Scientist: The target is a DUF2577 family protein from Eubacteriales: MEDNPYSSFWQAIRQEIAEQRIPANVTGTVTSAAPLKIKMGNIELDQNDVKVNALLRGDDALRLGDTVLMTPRGDQQLFYVLCKVVGA

The starting nanobody, numbered sequentially along its chain: QVQLQESGGGLVQAGGSLRLSCKASGITSGINLMTWYRQAPGKERELVALIYIGGFIKTVDSVKGRFTISRDNVQNTVYLEMNNLKPEDTAVYYCNAEDLLRGVQYWGQGTQVTVSS

Co-folded model of the target and the binder:
Amino acid sequence: MEDNPYSSFWQAIRQEIAEQRIPANVTGTVTSAAPLKIKMGNIELDQNDVKVNALLRGDDALRLGDTVLMTPRGDQQLFYVLCKVVGA
Amino acid sequence: QVQLQESGGGLVQAGGSLRLSCKASGITSGINLMTWYRQAPGKERELVALIYIGGFIKTVDSVKGRFTISRDNVQNTVYLEMNNLKPEDTAVYYCNAEDLLRGVQYWGQGTQVTVSS
């Protein structure tokens, strides 16, 4: 029996949509730790634009010059700051 | 390459409205940040509003509630709807597009907005 051609059609459409998607996650650079400011490309996010992973505190707190990985939540008008990233 | 073309500028009385458009053409698939800037005579270029892929929007306080940014992904066009215009909004308005992954940005040529009192 051949596969359902309707199913193959929908798989092709989903693949086309996925290939056109632009990755939403983004890195930024901490330009101020207090008050928090993070540069994302040519723009700067302030403390009202972000929520920071609660584990980024104490010894792991954000510091000037840190690179961070962020994910947007457009429905909440925020970026979540998920983690620091460093060279391996 | 990406080309940006702004339109919709002009002369308007205080309290009036304008809608700016920024149409992107060329290879636009990596563009994830679109921003309107403005530059008044003798001043540095300043951010007005931005829209990030996924719907994050930021508008500076001086225009909040009066200016609205939006994007038409089908037409690759970003709009700035400007209401209740004031003389201090007089500036050249520039569109900027960025591919943050590749670290590349593009600028339009600008469109003049003049608000008379």

Colleague: All structures and binding changes here are computed predictions, not experimental observations.

Scientist: The first round mutates the binder's Gly54 to Ile and Gln105 to Thr. Gly54, in CDR2, grazes target Gly74, and Gln105, in CDR3, hydrogen-bonds to target Asn42. How does the interaction change?

Colleague: It is predicted to weaken, so the starting design remains the template. Ile54 reaches target Pro72, but the shorter Thr105 loses the hydrogen bond, which may outweigh that gain.

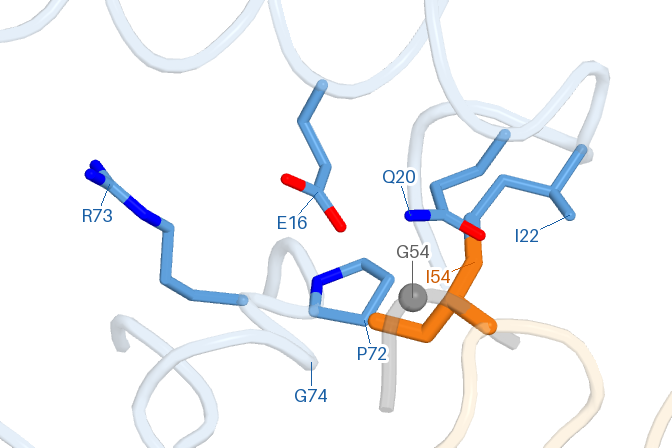
Gly54 to Ile near target Pro72 and Gly74, with the old side chain gray, the new one orange and target residues blue. Dashes in these pictures mark polar contacts in a single prediction; the description keeps to bonds found in a majority of the models.

Scientist: Take Ile53 to Leu and Gln105 to Asp. Ile53, in CDR2, only brushes target Pro23, Ala24 and Pro72. Does affinity go up or down?

Colleague: Up, by prediction, and this becomes the template. Asp105 keeps the hydrogen bond to target Asn42, while Leu53 lightly touches target Arg21 and Pro23. The contacts don't explain the gain.

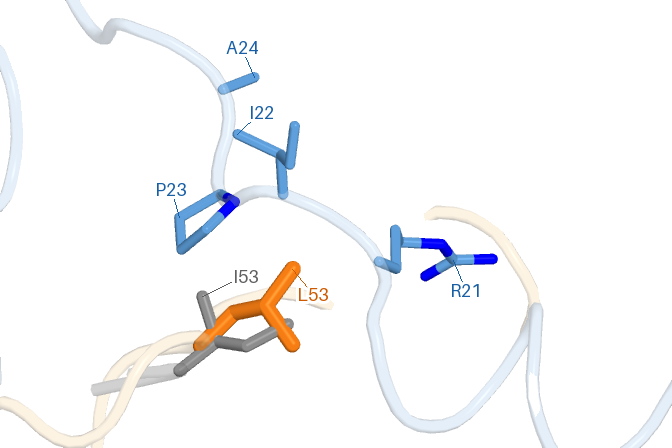
Ile53 to Leu beside target Arg21 through Ala24.

Scientist: In CDR3, Asn96 to Ser and Glu98 to His. Asn96 skims target Asn42, while Glu98 lies against target Gly41 and Asn42, hydrogen-bonding to the latter's backbone and side chain. Better or worse than the template?

Colleague: Far worse in the prediction, with no reliable binding pose. Histidine probably cannot reproduce the carboxylate's hydrogen bonds, though Ser96 may contribute.

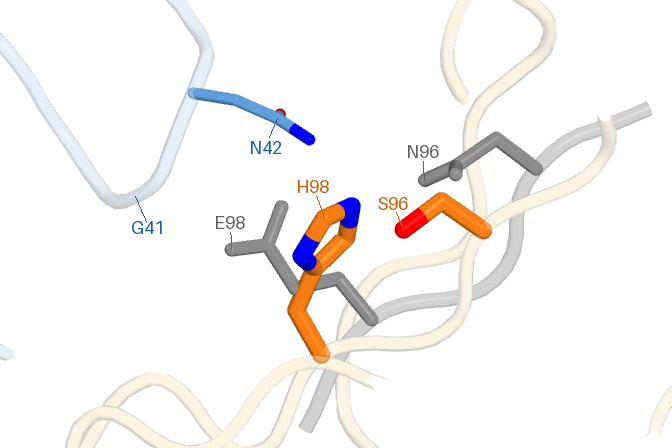
Glu98 to His and Asn96 to Ser by target Gly41 and Asn42.

Scientist: Leu33 to Ile and Phe56 to Leu. Leu33, in CDR1, rests on target Ile43. Phe56, in CDR2, contacts target Leu45, Asp49, Gln77, Leu78 and Phe79. What happens to the interaction?

Colleague: The modelled interaction is diminished. Ile33 still meets target Ile43, but Leu56 keeps only Asp49 of those partners, adding a backbone bond to target Gln76. The binder shifts and loses its backbone bonds to target Gln77. Leucine seems a poor substitute for the broad ring.

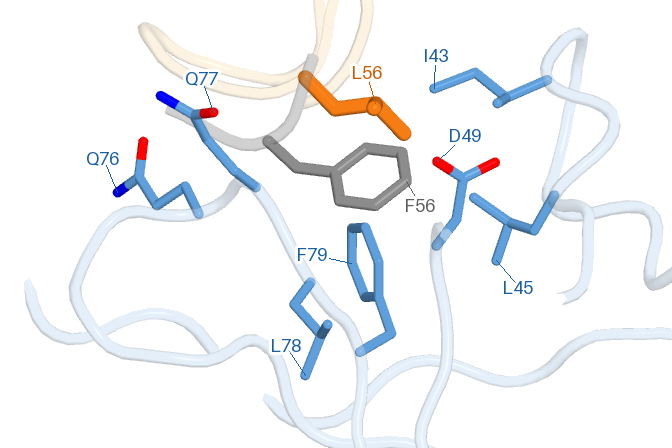
Phe56 to Leu among target Leu45, Asp49 and Phe79.

Scientist: Gly54 to Val, Lys58 to Gly and Asp105 to Leu. Gly54 skirts target Pro23, Gly74 and Asp75. Lys58, in CDR2, forms salt bridges with target Asp46 and Asp49, and Asp105 bonds to target Asn42. Which way does affinity move?

Colleague: Sharply down, the model suggests, and no convincing pose emerges. Glycine cannot form salt bridges, nor can leucine's side chain hydrogen-bond, so several losses may add up.

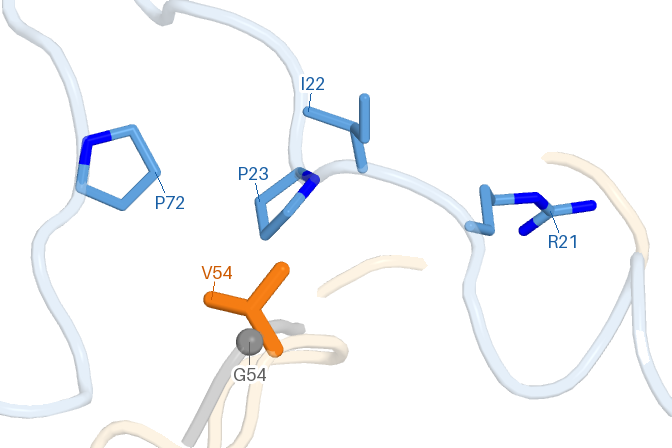
Gly54 to Val, overlaid on the template's pose near target Pro23 and Pro72.

Scientist: Tyr52 to Phe and Leu100 to Met. Tyr52, in CDR2, sits against target Met40, Pro72 and Phe79, and Leu100, in CDR3, against target Val26 and Met40. Is binding better or worse?

Colleague: Much worse, as computed, with no dependable pose. Tyrosine's hydroxyl may matter, or flexible methionine may fit poorly, but this pair cannot separate the two.

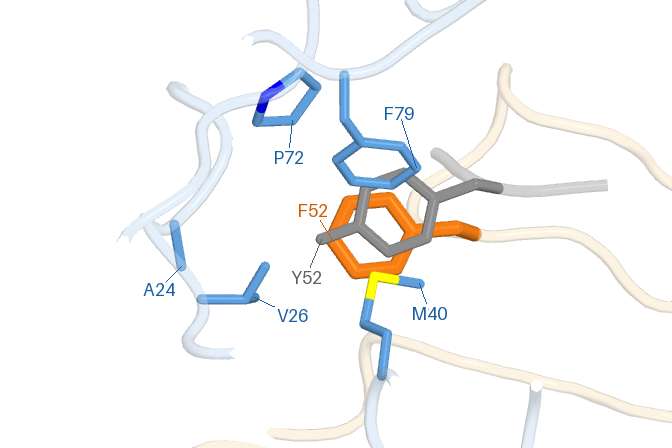
Tyr52 to Phe near target Met40, Pro72 and Phe79.

Scientist: Ser29 to Tyr and Phe56 to Met. Ser29, in CDR1, bonds through its backbone to target Arg21, and Phe56 covers the target patch around Leu45 and Phe79. How is the interaction altered?

Colleague: It is predicted to be greatly diminished, leaving the pose uncertain. Methionine is hydrophobic but lacks the flat ring that this patch seems to prefer. Tyr29 could share the responsibility.

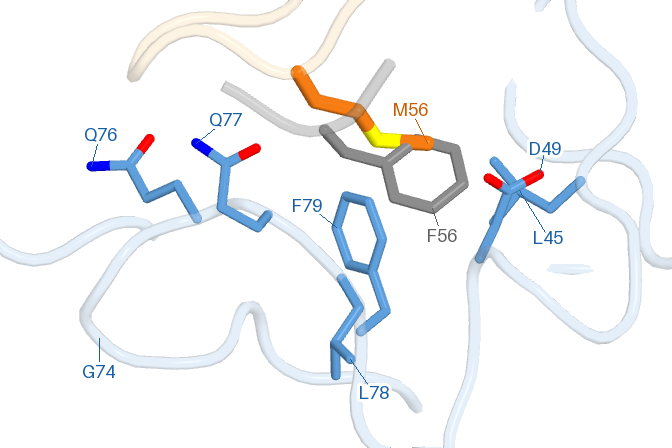
Phe56 to Met near target Leu45, Leu78 and Phe79.

Scientist: Phe56 to Arg, Ile57 to Leu and Asp105 to Gly. Besides Phe56's patch, this involves Ile57's backbone bond to target Gln77 and Asp105's bond to target Asn42. Up or down?

Colleague: Predicted affinity falls steeply, and the binder has no trustworthy placement. Arginine puts a charge on a partly hydrophobic surface, and Gly105 has no side chain to bond with. Either could hurt.

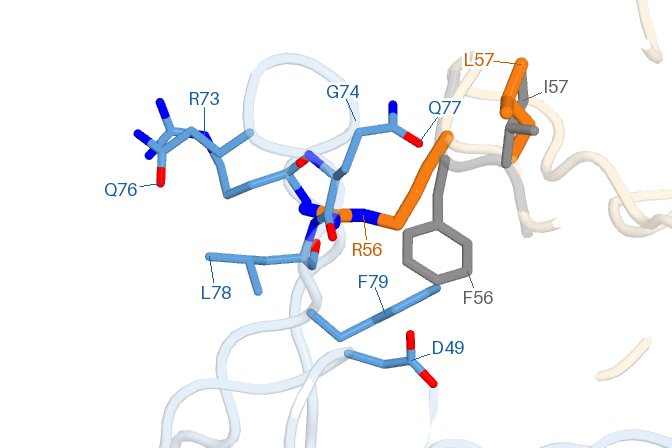
Phe56 to Arg and Ile57 to Leu, overlaid on the template's pose near target Gln77 and Phe79.

Scientist: Ser29 to Trp and Glu98 to Gln, at the positions that hydrogen-bond to target Arg21 and Asn42 respectively. How does that compare with the template?

Colleague: Worse, in the model. Both positions keep their bonds, and Leu53 even gains packing against target Arg21, so the contacts offer no explanation. Perhaps a neutral amide accepts hydrogen bonds less strongly than a carboxylate.

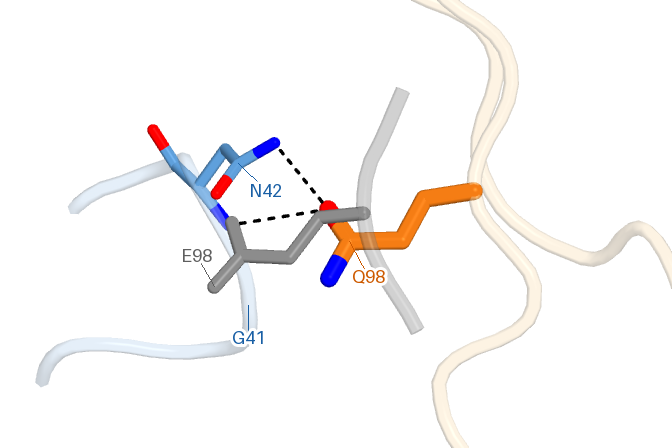
Glu98 to Gln beside target Gly41 and Asn42.

Scientist: Leu33 to Glu, Leu53 to Trp and Leu100 to Phe. These leucines respectively contact target Ile43, brush target Arg21 and Pro23, and meet target Val26 and Met40. What is the effect?

Colleague: The predicted interaction is much weaker, without a credible pose. A charge beside target Ile43 is plausibly costly, and the two large rings may crowd their sites.

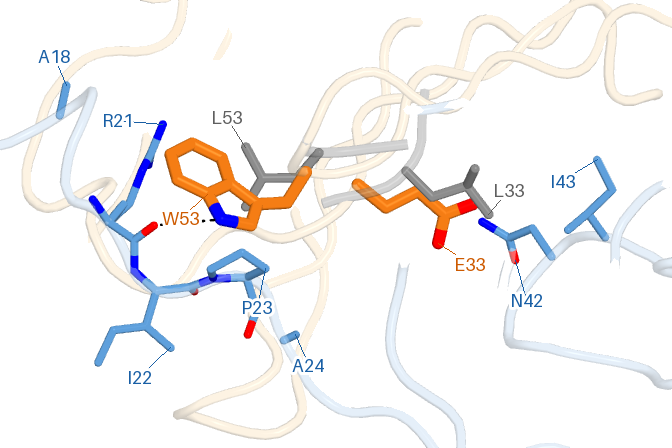
Leu53 to Trp and Leu33 to Glu near target Pro23 and Ile43.

Scientist: Ile57 to Val, Leu100 to Val and Val104 to Leu. Ile57's backbone bonds to target Gln77, Leu100 meets target Val26 and Met40, and Val104, in CDR3, has no steady partner. Does affinity rise or fall?

Colleague: It is expected to rise, and all three mutations enter the template. Val57 keeps the backbone bond, Val100 adds target Gly41 to its partners, and Leu104 makes no lasting contact. The binder's Leu101 now reaches target Val26, and Leu53 rests on target Pro23. The smaller valine may let CDR3 settle closer.

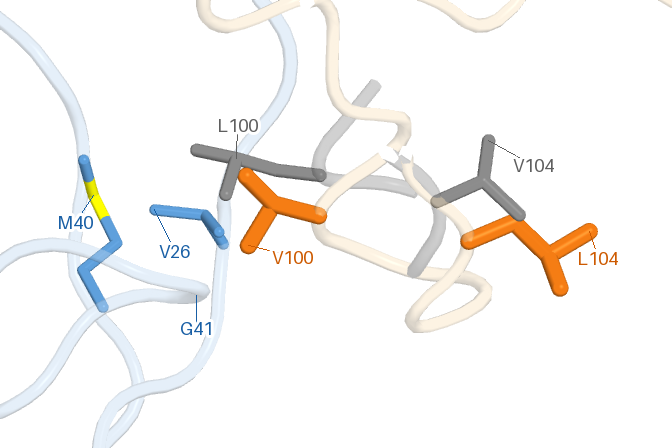
Leu100 to Val and Val104 to Leu, with target Val26, Met40 and Gly41.

Scientist: Val57 to Tyr and Glu98 to Thr, where Val57 bonds to target Gln77 and Glu98 to target Asn42. Better or worse?

Colleague: Computed binding is worse. Tyr57 keeps its bond and adds packing, but Thr98 hardly reaches target Asn42. The binder's Tyr37 and Asn96 gain bonds to that asparagine while Asp105 loses its own, and the exchange apparently cannot replace glutamate.

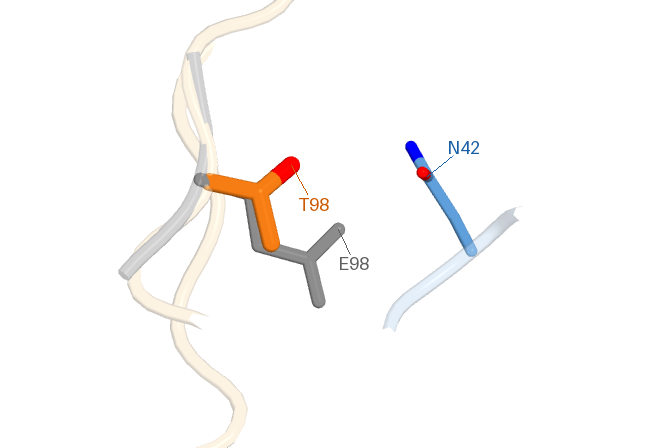
Glu98 to Thr at target Asn42, with the old binder overlaid on the new pose.

Scientist: Leu33 to Val, Leu53 to Ile and Val100 to Leu. They currently touch target Ile43, target Pro23, and the target's Val26, Met40 and Gly41 respectively. How does the interaction respond?

Colleague: It is greatly diminished in the prediction. Val33 and Ile53 keep their partners, but Leu100 holds only target Met40, and Leu101 loses target Val26. Looser CDR3 packing may contribute, though it hardly explains so large a drop.

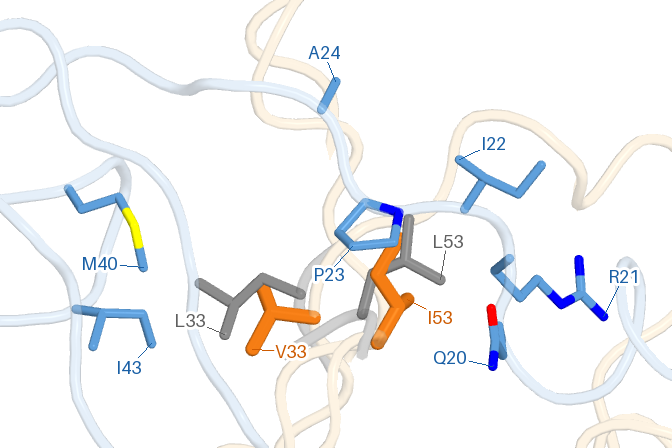
Leu53 to Ile and Leu33 to Val near target Pro23 and Ile43.

Scientist: Thr35 to Leu, Phe56 to Gln and Leu101 to His. Thr35, in CDR1, grazes target Ile43, Phe56 occupies its patch by target Phe79, and Leu101 meets target Val26. Where does affinity go?

Colleague: Far down, by prediction, with no well-defined pose. Two hydrophobic contacts receive polar side chains, which probably suit them poorly.

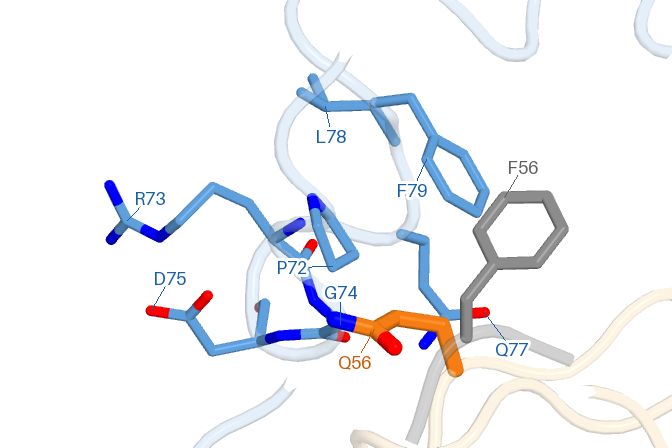
Phe56 to Gln, overlaid on the template's pose near target Gln77, Leu78 and Phe79.

Scientist: Tyr52 to Asp and Lys58 to Arg. Tyr52 lies on target Met40, Pro72 and Phe79, and Lys58 pairs with target Asp46 and Asp49. Does the binder do better or worse?

Colleague: Its predicted binding is far worse, and its placement unreliable. Arginine preserves the positive charge, so the likelier cause is aspartate replacing a ring among hydrophobic neighbors.

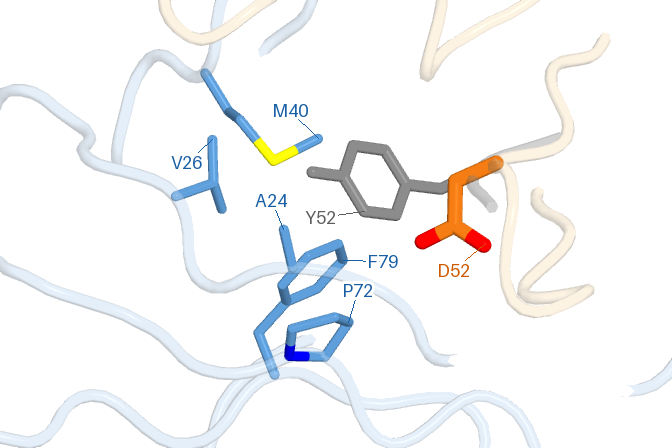
Tyr52 to Asp, overlaid on the template's pose near target Met40, Pro72 and Phe79.

Scientist: Leu33 to Tyr and, in CDR2, Leu50 to Phe. Both leucines lean on target Ile43. What does that do to the interaction?

Colleague: It is predicted to be enhanced, making this the template. Tyr33 contacts target Met40 and Gly41, and Phe50 spans target Met40, Asn42 and Ile43. The binder shifts, bringing framework Tyr37 and Leu47 to target Asn42 and its Asn32 to target Pro23, although Tyr52 leaves target Met40 and Gly55 loses its bond to target Gln77. The rings probably cover this surface more fully.

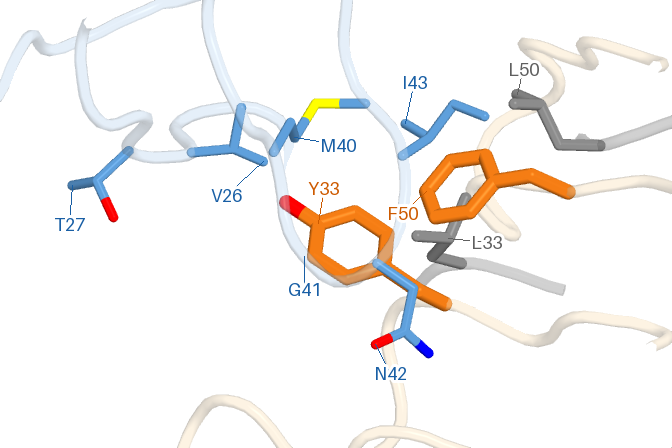
Leu33 to Tyr and Leu50 to Phe around target Met40 through Ile43.

Scientist: Tyr33 to Ile and Glu98 to Asp. Tyr33 covers target Met40 and Gly41, while Glu98 packs against target Gly41 and Asn42 and bonds to the latter. Is affinity pushed up or down?

Colleague: Strongly down, the model says. Ile33 meets target Met40 and Ile43. Asp98 keeps the hydrogen bonds but no longer packs against target Asn42, and the new contacts from the binder's Asn32, Tyr37 and Leu47 disappear. The smaller side chains seem unable to sustain that arrangement.

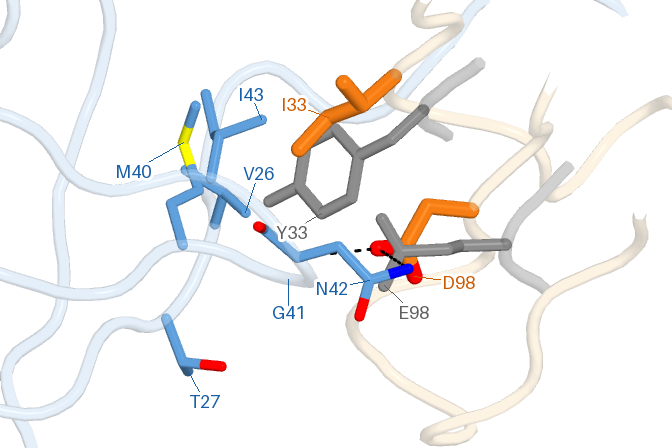
Glu98 to Asp and Tyr33 to Ile around target Met40 through Ile43.

Scientist: Tyr52 to Trp and Lys58 to Ser. Tyr52 now touches target Ile22, Pro72 and Phe79 and bonds to the backbone of target Pro23. Lys58 touches target Ile43 and bridges target Asp46 and Asp49. Better or worse?

Colleague: Far worse, as modelled, with no secure pose. Serine cannot make the salt bridges, and tryptophan is bulkier and lacks the hydroxyl, so both may contribute.

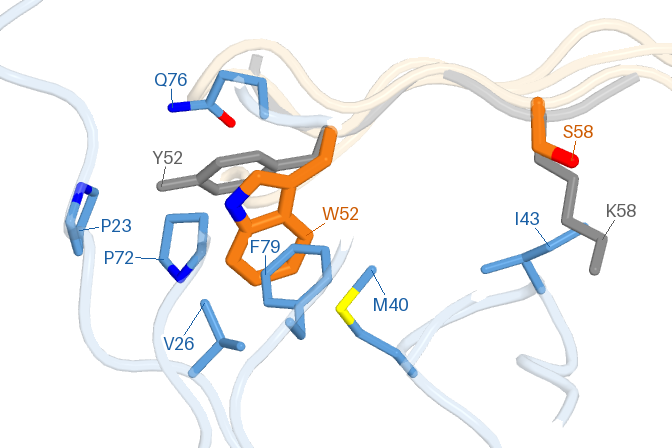
Tyr52 to Trp and Lys58 to Ser, overlaid on the template's pose near target Pro23, Ile43 and Phe79.

Scientist: Which design is best overall?

Colleague: The template carrying Tyr33, Phe50, Leu53, Val57, Val100, Leu104 and Asp105. It is predicted to bind far better than the start, with a confidently modelled interface: QVQLQESGGGLVQAGGSLRLSCKASGITSGINYMTWYRQAPGKERELVAFIYLGGFVKTVDSVKGRFTISRDNVQNTVYLEMNNLKPEDTAVYYCNAEDVLRGLDYWGQGTQVTVSS

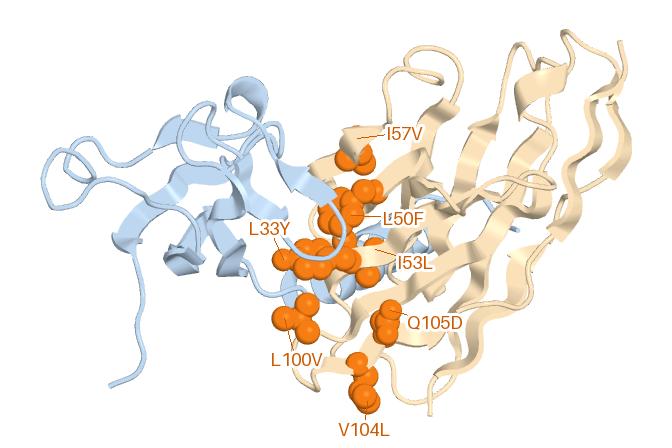
The final complex, with the target pale blue, the binder pale orange and side chains that differ from the start as orange spheres.

Scientist: So what does this target want from a binder?

Colleague: The predictions favor aromatic rings over its hydrophobic surfaces. The binder's Tyr33 and Phe50 cover the target from Met40 to Ile43, Tyr52 sits by target Ile22, Pro72 and Phe79, and Phe56 by target Met40, Leu45 and Phe79. They also favor specific polar partners: Glu98, supported by Tyr37 and Asn96, for target Asn42, and Lys58 for target Asp46 and Asp49. A compact valine appears to suit position 100, though it has no steady contact in the final pose.

They disfavor charged or polar replacements on the hydrophobic patches and loss of the charge at 58. Every variant replacing Tyr52, Phe56, Lys58 or Glu98 fares worse, even with conservative changes. Since the mutations always come in groups, these preferences remain inferences.